Reshaping a nanobody against a pseudouridine synthase domain protein

Our target is a pseudouridine synthase RsuA/RluA-like domain-containing protein from the bacterial candidate phyla.

The target sequence, possibly a single domain: MIYSNQNYTLLRKPNGIASTFGGQQSILDYFEDSQQLQTILNNSDFDQYQSYCYLDGYTKQNADTFLHNQTTQFTKEQEYGLLNRLDNDTGGFLYFAKNIESYQFYKEQQHKGTIQKMYLAEVHGNPFFTSKEKILTIETPIMHHRSDDQKMIVVTDEKDKIQGRGEPHHVSTTIELISYNQERNTSLLHVLIHKGIRHQIRIHCKSIGAPIVGDKLYGPKTPISDTLHLRSIGMK

The starting nanobody, numbered sequentially rather than by an antibody scheme: EVQLVESGGGLVQAGESLRLSCAASGSIFELLWMGWYRQPPGKQREGVAAISDLGVTLYAESVKGRFAISKANAKNTVYLQMNSLRPEDTAVYYCKVQDSRSSYWGQGTQVTVSS

Predicted structure:
């Protein structure tokens, strides 16, 4: 599924595909063939979450029109105007600027931290039992793991820094309860971040005892789903 | 399968402190968090404090700054340090443990704060 307004185009990335070049097969590797791109985008399991998406002012667009614009306006080295990245396992919207001016504006706003990034997440349990407002902001600092290149850690006191490398990242993740499913013992969350870092939502949810359903890195070893239940639903 | 043993309740005067503990035994599959609920007389059970397996703490607004939750990972034990106790803190206090498959409750321990 492809959606456009005057300045941006959104691709609905399926889970399990890389956002950009490097290492693994990515969405951008399909930009040479509109039929292959269309086929990959049709394999999305995101249809059941469509009503949560931020699509005001966006209309459907076809792959031929999208690829013609992106290959005319941007080079491969510019990632054809790609503005954001999702983890391989994370589905949802990839944003593309339709021209250089929109690209530069987005990058400037991202540097200032004014971009709001919205996600839908399903997590284990119900993390809101101490909060009547059913909203929580998680600001625990995050570091890269010292020796495991795949992992991030949280820093709850100074001794935790021994397990990390580099400087702690001070970022904020706001979660709000949409619904609690008693049979599954899971919660559906609206998630807001600004300037995201690697695995931010995943490790912050884990850090409060509510790992994302299907998270093979931070979640339970015996998952109730083999798909990560985290989706980008928009930016503004 | 999982048993929770609570201790440390009792009768104290306003302004005094108590320390509750809860030891979990049995097969906890994959610990997510441990915490405390309380049920005041004639009221619904309410969440008080929680600590995740990664050490992140959450508190109800009514106890922030007065209560401190901690854990001893090697013993699967959670503690609640309750300082500056008030009569409205009078309740049965319940330990709760959540793992990846289920949640478990303690039997409750009475805390009574007299004026």
């Amino acid at each position: 599924m492809i959606y456009s307004n005057q300045n941006y185009t959104l691709l609905r990335k399926p889970n399990g595909i890389a956002s950009t070049f490097g290492g693994q097969q990515s969405i951008l590797d399909y930009f040479e063939d509109s039929q292959q791109l269309q086929t990959i985008l049709n394999n999305s399991d995101f249809d059941q979450y469509q009503s949560y998406c931020y699509l005001d002012g966006y209309t459907k667009q076809n792959a031929d029109t999208f690829l013609h614009n992106q290959t005319t306006q941007f080079t491969k080295e510019q990632e054809y105007g790609l503005l954001n990245r999702l983890d391989n396992d994370t589905g949802g919207f990839l944003y593309f600027a339709k021209n250089i001016e929109s690209y530069q504006f987005y990058k400037e706003q991202q540097h200032k931290g004014t971009i709001q990034k919205m996600y839908l997440a399903e997590v284990h349990g119900n993390p809101f039992f101490t909060s009547k407002e059913k909203i929580l902001t998680i600001e625990t600092p995050i570091m890269h793991h010292r020796s495991d290149d795949q992992k991030m850690i949280v820093v709850t006191d100074e001794k935790d820094k021994i397990q990390g490398r580099g400087e702690p990242h001070h970022v904020s993740t706001t979660i709000e309860l949409i619904s609690y499913n008693q049979e599954r013992n899971t919660s559906l969350l609206h998630v807001l971040i600004h300037k995201g870092i690697r695995h931010q939502i995943r490790i912050h949810c884990k850090s409060i005892g509510a790992p994302i359903v299907g998270d093979k890195l931070y979640g339970p070893k015996t998952p109730i789903s083999d798909t990560l239940h985290l989706r980008s639903i928009g930016m503004k | 399968e999982v048993q929770l043993v609570e201790s440390g309740g009792g009768l104290v005067q306003a302004g005094e402190s108590l320390r509750l503990s809860c030891a979990a035994s049995g097969s906890i599959f994959e610990l997510l968090w441990m915490g405390w609920y309380r049920q005041p007389p004639g009221k619904q059970r309410e969440g008080v404090a929680a600590i995740s397996d990664l050490g992140v703490t959450l508190y109800a607004e009514s106890v922030k700054g007065r209560f401190a939750i901690s854990k001893a990972n090697a013993k699967n034990t959670v503690y609640l340090q309750m300082n500056s106790l008030r009569p409205e803190d009078t309740a049965v206090y319940y330990c709760k443990v959540q793992d990846s498959r289920s949640s478990y409750w303690g039997q409750g321990t009475q805390v009574t704060v007299s004026s």

Every structure and every effect on binding here is a computer prediction, and none is measured.

We begin in the nanobody's CDR2 loop with L54T, a swap that is predicted to impair binding. In the starting design, Leu54 nestles against Val154, Lys206 and Ser207 of the target. With threonine there, the nanobody can no longer be placed with confidence. Threonine is shorter and more polar, so it plausibly covers that patch less well. We keep the leucine.

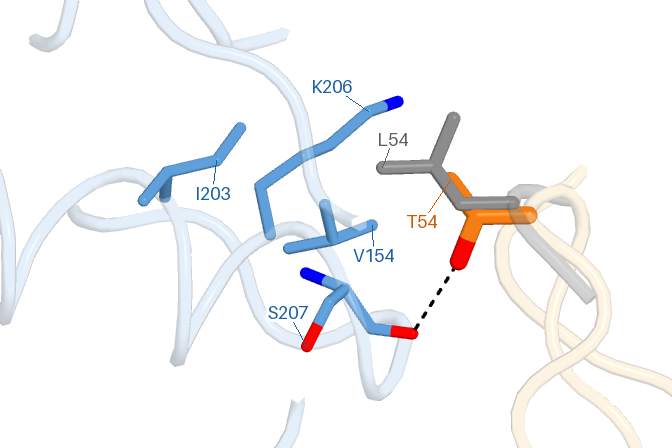
L54T beside target Val154, Ile203, Lys206 and Ser207, with the old side chain in gray, the new one in orange and the target's residues in blue. Dashes in these pictures mark polar contacts in a single prediction; a bond that most other predictions lack is treated as absent in the text.

Round two tries L54D, and this too is predicted to impair binding. You might expect aspartate to pair with the target's Lys206, but no reliable pose emerges to support that idea. A short, charged side chain is costly to strip of water, and is probably a poor substitute for leucine next to the target's Val154.

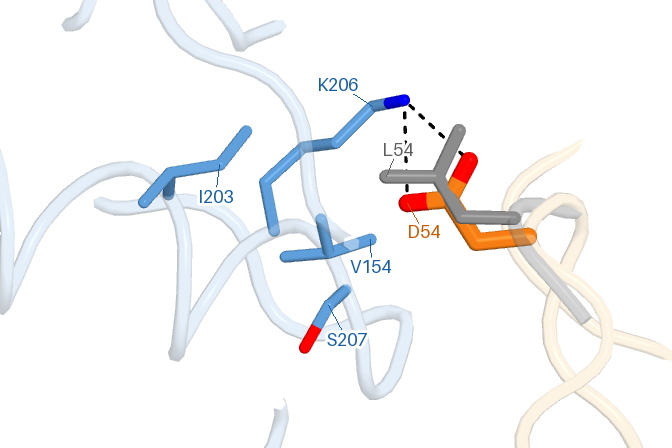
L54D with target Val154, Ile203, Lys206 and Ser207.

Round three combines F29Y in CDR1, A50S and D53R in CDR2, and R101I in CDR3. Predicted binding stays about the same. Tyr29 forms a hydrogen bond to target Thr222, which phenylalanine only grazed, and Ser50 sits against target Phe129 as alanine did. Asp53, however, had a salt bridge to target Lys206, and arginine puts a like charge there instead. Position 101 has no lasting contact either way. A gain and a loss may be cancelling, and we stay with the starting design.

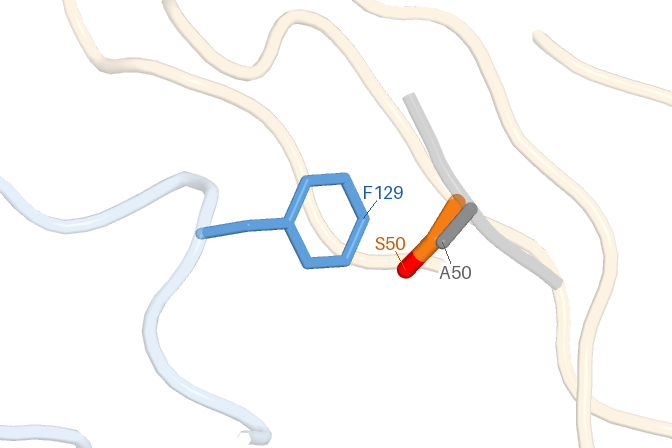
A50S next to the target's Phe129.

Next come L32F, L54E, V56I and Q98K, spread over all three loops. Together they are predicted to impair binding severely, and the pose becomes uncertain. Before the swaps, Leu32 rests on target Gly209 and Pro211, Leu54 and Val56 both lean on target Ser207, and Gln98 just brushes target Asn185. Several nonpolar contacts are disturbed at once, so we cannot blame any single swap.

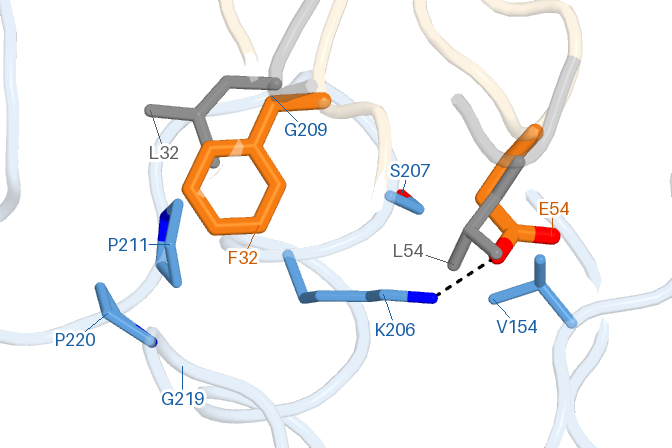
L54E and L32F among target Val154, Lys206, Ser207, Gly209, Pro211 and Pro220.

In round five, L32E, S52D, G55E and L58H are predicted to impair binding by a wide margin. Ser52 normally lies against target Ile208 and hydrogen bonds to the backbone of target Ser207, while Gly55 and Leu58 hardly reach the target. The variant has no trustworthy pose. My reading is that new negative charges sit badly by a surface made largely of backbone and nonpolar groups, though none is tested alone.

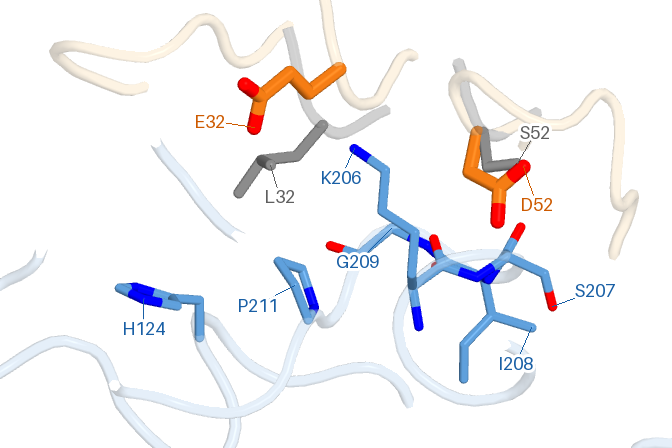
S52D and L32E, laid onto the earlier design's pose, with target Ser207, Ile208, Gly209 and Pro211.

Round six brings E30T, L32W, L54E and L58M, a set predicted to impair binding greatly. In CDR1, Glu30 had been lying along target Pro220 and Lys221, with a hydrogen bond to that lysine's backbone. Threonine may not reproduce this, and tryptophan may be too bulky for the place of Leu32. Without a dependable model of the complex, those remain guesses.

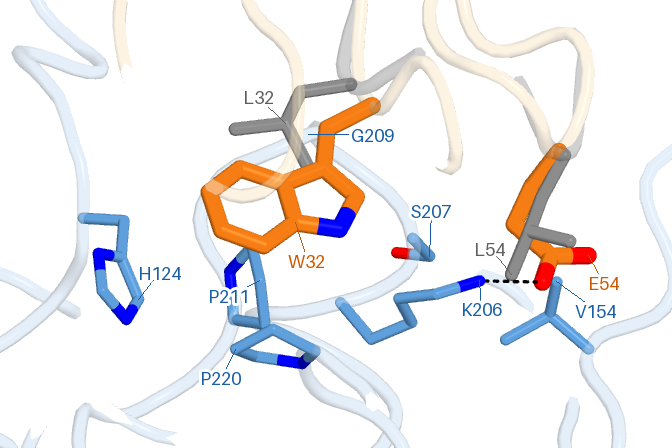
L54E and L32W near target His124, Val154, Lys206, Gly209 and Pro211.

Now take L54W and L58Q in CDR2, with S100L and R101E in CDR3. Again the swaps are predicted to impair binding sharply, leaving no clear docking arrangement. Of the residues replaced, Leu54 and Ser100 have the substantial contacts, the serine with target Pro220. Both become larger, so crowding is one possible cause.

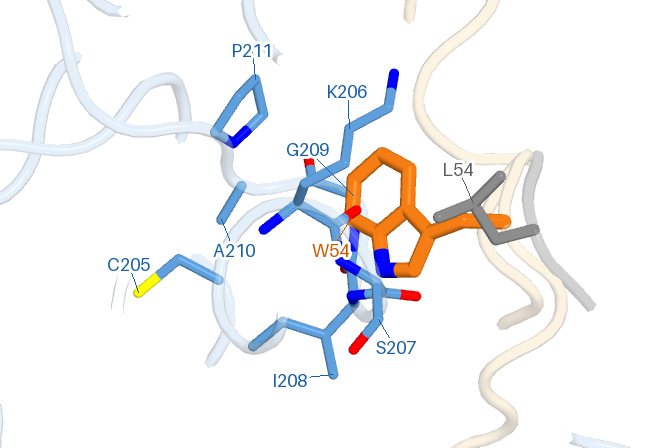
L54W, laid onto the earlier design's pose, with the target stretch from Cys205 to Pro211.

Round eight makes the single swap L54I, which is predicted to impair binding severely. Isoleucine has the same atoms as leucine and is similarly greasy, but it branches closer to the backbone. Even so, the nanobody loses its well-defined position. That suggests the patch around target Val154, or the CDR2 loop itself, depends on leucine's particular shape.

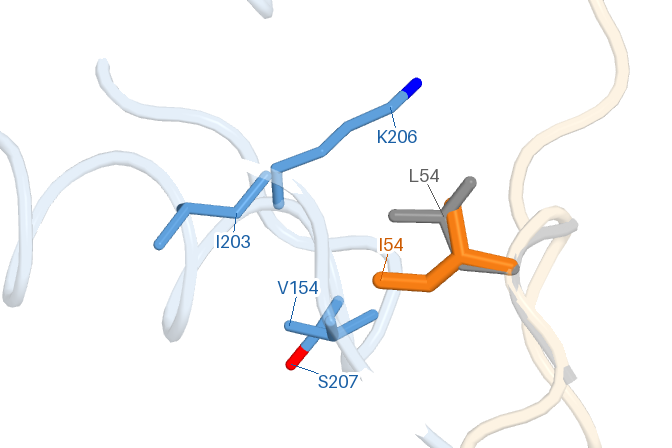
L54I, laid onto the earlier design's pose, beside target Val154, Ile203, Lys206 and Ser207.

A little further along CDR2, we try V56T. The prediction is that it impairs binding. Valine presses against target Ser207, and threonine, nearly the same shape, trades that contact for a hydrogen bond to the serine's backbone. A hydroxyl must give up water to make such a bond, and here the bond apparently does not repay the lost nonpolar contact.

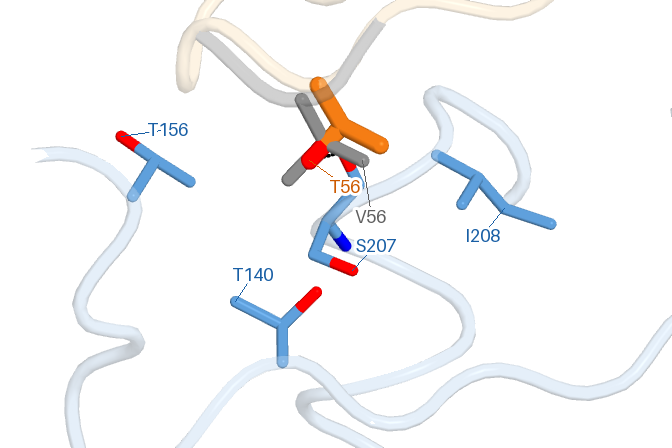
V56T with target Thr140, Thr156, Ser207 and Ile208.

Round ten, L54H, is predicted to impair binding heavily. No convincing pose survives the loss of leucine's contacts with target Val154, Lys206 and Ser207. Histidine's flat, polar ring presumably matches neither the shape nor the chemistry needed. The best design so far is still the one we started with.

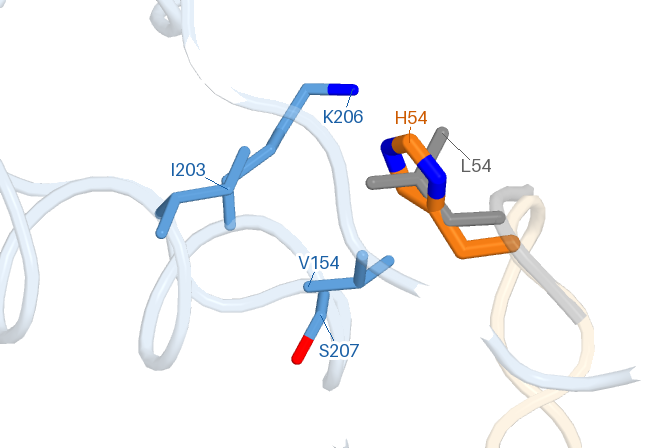
L54H alongside target Val154, Ile203, Lys206 and Ser207.

Round eleven moves to CDR1 with E30D, which is predicted to improve binding. Aspartate keeps the contact with target Pro220 and the hydrogen bond to the backbone of target Lys221, though in this model it no longer lies against that lysine. Nothing new forms, so the contacts do not explain the gain. Perhaps the shorter side chain gives up less freedom on binding. We carry Asp30 forward.

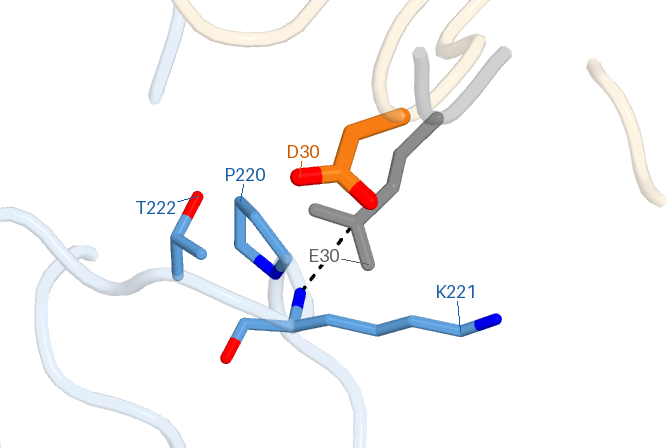
E30D beside target Pro220, Lys221 and Thr222.

On that background we add F29S, L32I, S100D and R101F, and they are predicted to impair binding badly. Phe29 and Arg101 had little or no contact, whereas Leu32 covered target Gly209 and Pro211, and Ser100 met target Pro220. Altered branching at 32 or a charge beside a proline could be responsible, but the pose is too uncertain to tell us. None of these swaps is kept.

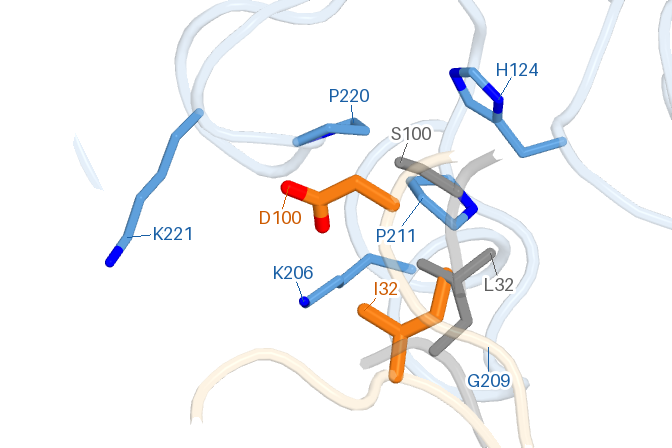
S100D and L32I with target His124, Gly209, Pro211, Pro220 and Lys221.

Round thirteen is W33R, in CDR1, and it is predicted to improve binding. Tryptophan lay against target Phe129 and Gly209. Arginine keeps the glycine contact, adds one with target Pro127, and hydrogen bonds to the backbone of target Asn126 and Ile208. Its long side chain ends in donors well suited to backbone carbonyls, which may explain the gain. The neighbors adjust too, as the nanobody's Leu58 picks up target Phe129 and its framework Tyr37 lets go. Arg33 joins Asp30 in the best design so far.

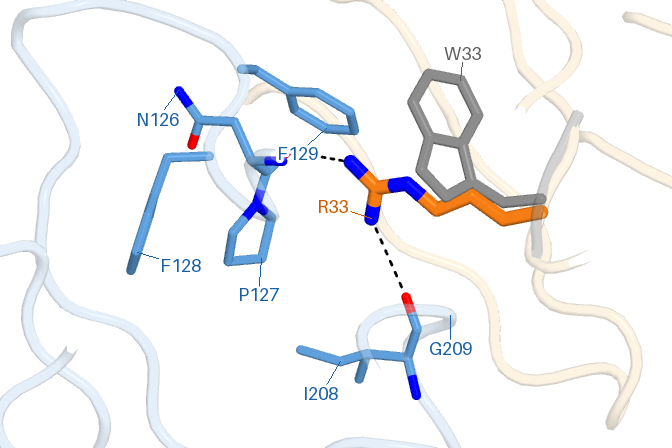
W33R among target Asn126, Pro127, Phe128, Phe129, Ile208 and Gly209.

Then we try D30R, S52R, L58V and Y59W. This combination is predicted to impair binding drastically, with no settled pose. Asp30 and Ser52 are both short residues bonded to the target's backbone, and arginine is unlikely to fit the same way. Valine also shortens Leu58, which by now touches target Phe129, Leu136 and Ile208, while Tyr59 only skims that phenylalanine. We cannot separate the effects, and we drop the set.

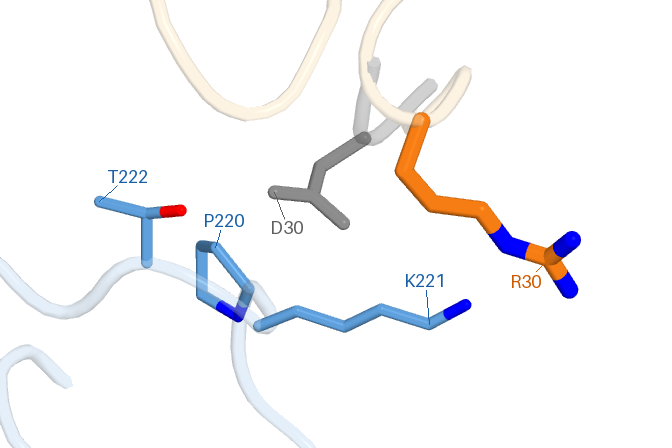
D30R, laid onto the earlier design's pose, near target Pro220, Lys221 and Thr222.

Round fifteen tests L54E by itself, and the swap is predicted to impair binding. Glutamate still reaches target Val154 and Lys206, and even forms a salt bridge with the lysine. But the nanobody's Asp53 loses its own bridge to that lysine, and position 54 loses touch with target Ser207. We seem merely to have moved a salt bridge, at the price of leucine's fit.

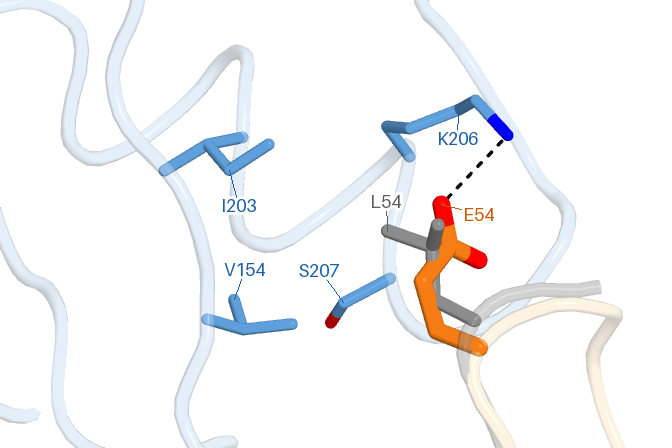
L54E facing target Val154, Ile203, Lys206 and Ser207.

Round sixteen combines R33S, L58R, Q98F and S103T, which together are predicted to improve binding. Ser33 gives up arginine's backbone hydrogen bonds and only grazes target Gly209. In CDR2, Arg58 preserves leucine's contacts with target Phe129, Leu136 and Ile208, and adds a hydrogen bond to the backbone of target Pro127. In CDR3, Phe98 settles onto target His124 and Gly125, which glutamine scarcely reached, while position 103 stays at the fringe by target Asn185. The gains at 58 and 98 plausibly outweigh the loss at 33, but the credit belongs to the group, and all four go forward.

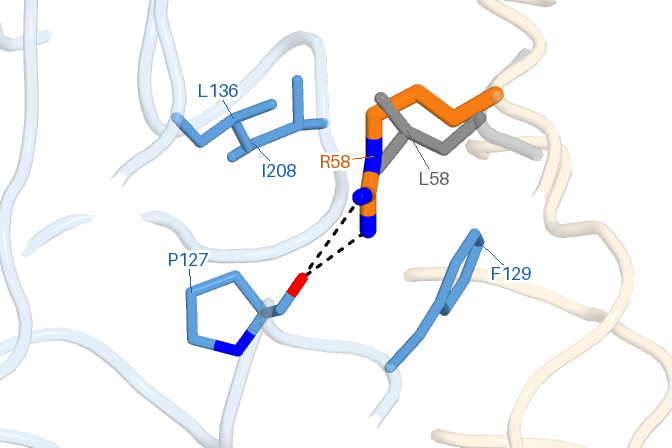
L58R with target Pro127, Phe129, Leu136 and Ile208.

In round seventeen, D30Y is predicted to impair binding relative to the best design so far. Tyrosine lies over target Gly219 and Pro220 and hydrogen bonds to target Lys206, but the bond to the backbone of target Lys221 is gone. Both glutamate and aspartate made that bond, which suggests it is worth more than the replacements. Asp30 stays.

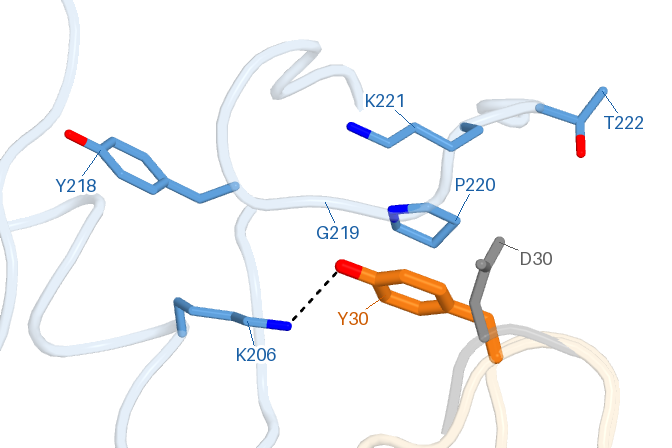
D30Y among target Lys206, Gly219, Pro220 and Lys221.

The best design overall is therefore the one from round sixteen. It differs from the start by E30D, W33S, L58R, Q98F and S103T, has a confidently modelled interface, and is predicted to bind far better.

Here is its sequence: EVQLVESGGGLVQAGESLRLSCAASGSIFDLLSMGWYRQPPGKQREGVAAISDLGVTRYAESVKGRFAISKANAKNTVYLQMNSLRPEDTAVYYCKVFDSRSTYWGQGTQVTVSS

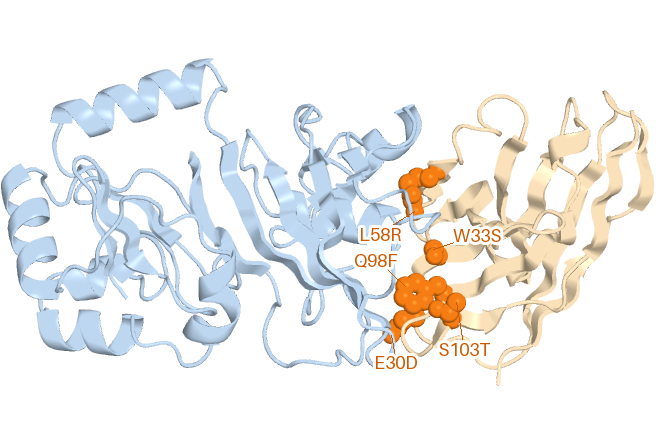
The whole final complex, with the target in pale blue, the nanobody in pale orange and the side chains that differ from the start as orange spheres.

So what does this target want from a binder? The predictions favor a CDR2 that fits closely against the target's helical residues Lys206 to Ile208. That means Ser52 bonding to the backbone, Asp53 pairing with the lysine, a nonpolar Val56 and, most clearly, leucine at 54, where every replacement tested alone is predicted to impair binding. In CDR1, they favor a short acidic residue at 30 that reaches the backbone of target Lys221. They also retain Leu32 over target Gly209 and Pro211, although that position is only ever changed alongside others.

Around target His124 to Phe129, the predictions leave more room for change. They favor an arginine, at 33 or at 58, that both lies along the surface and bonds to the target's backbone, and the best combination includes an aromatic ring at 98. Small residues complete the interface, with Ala50 against target Phe129, framework Gly47 bonded to it backbone to backbone, and Ser100 on target Pro220.

What the predictions discourage is loading the close contacts at 32, 52 and 54 with bulk or charge, and giving up an existing fit for the sake of a new polar bond. Thr56, Glu54 and Tyr30 each gain such a bond, and each is predicted to impair binding.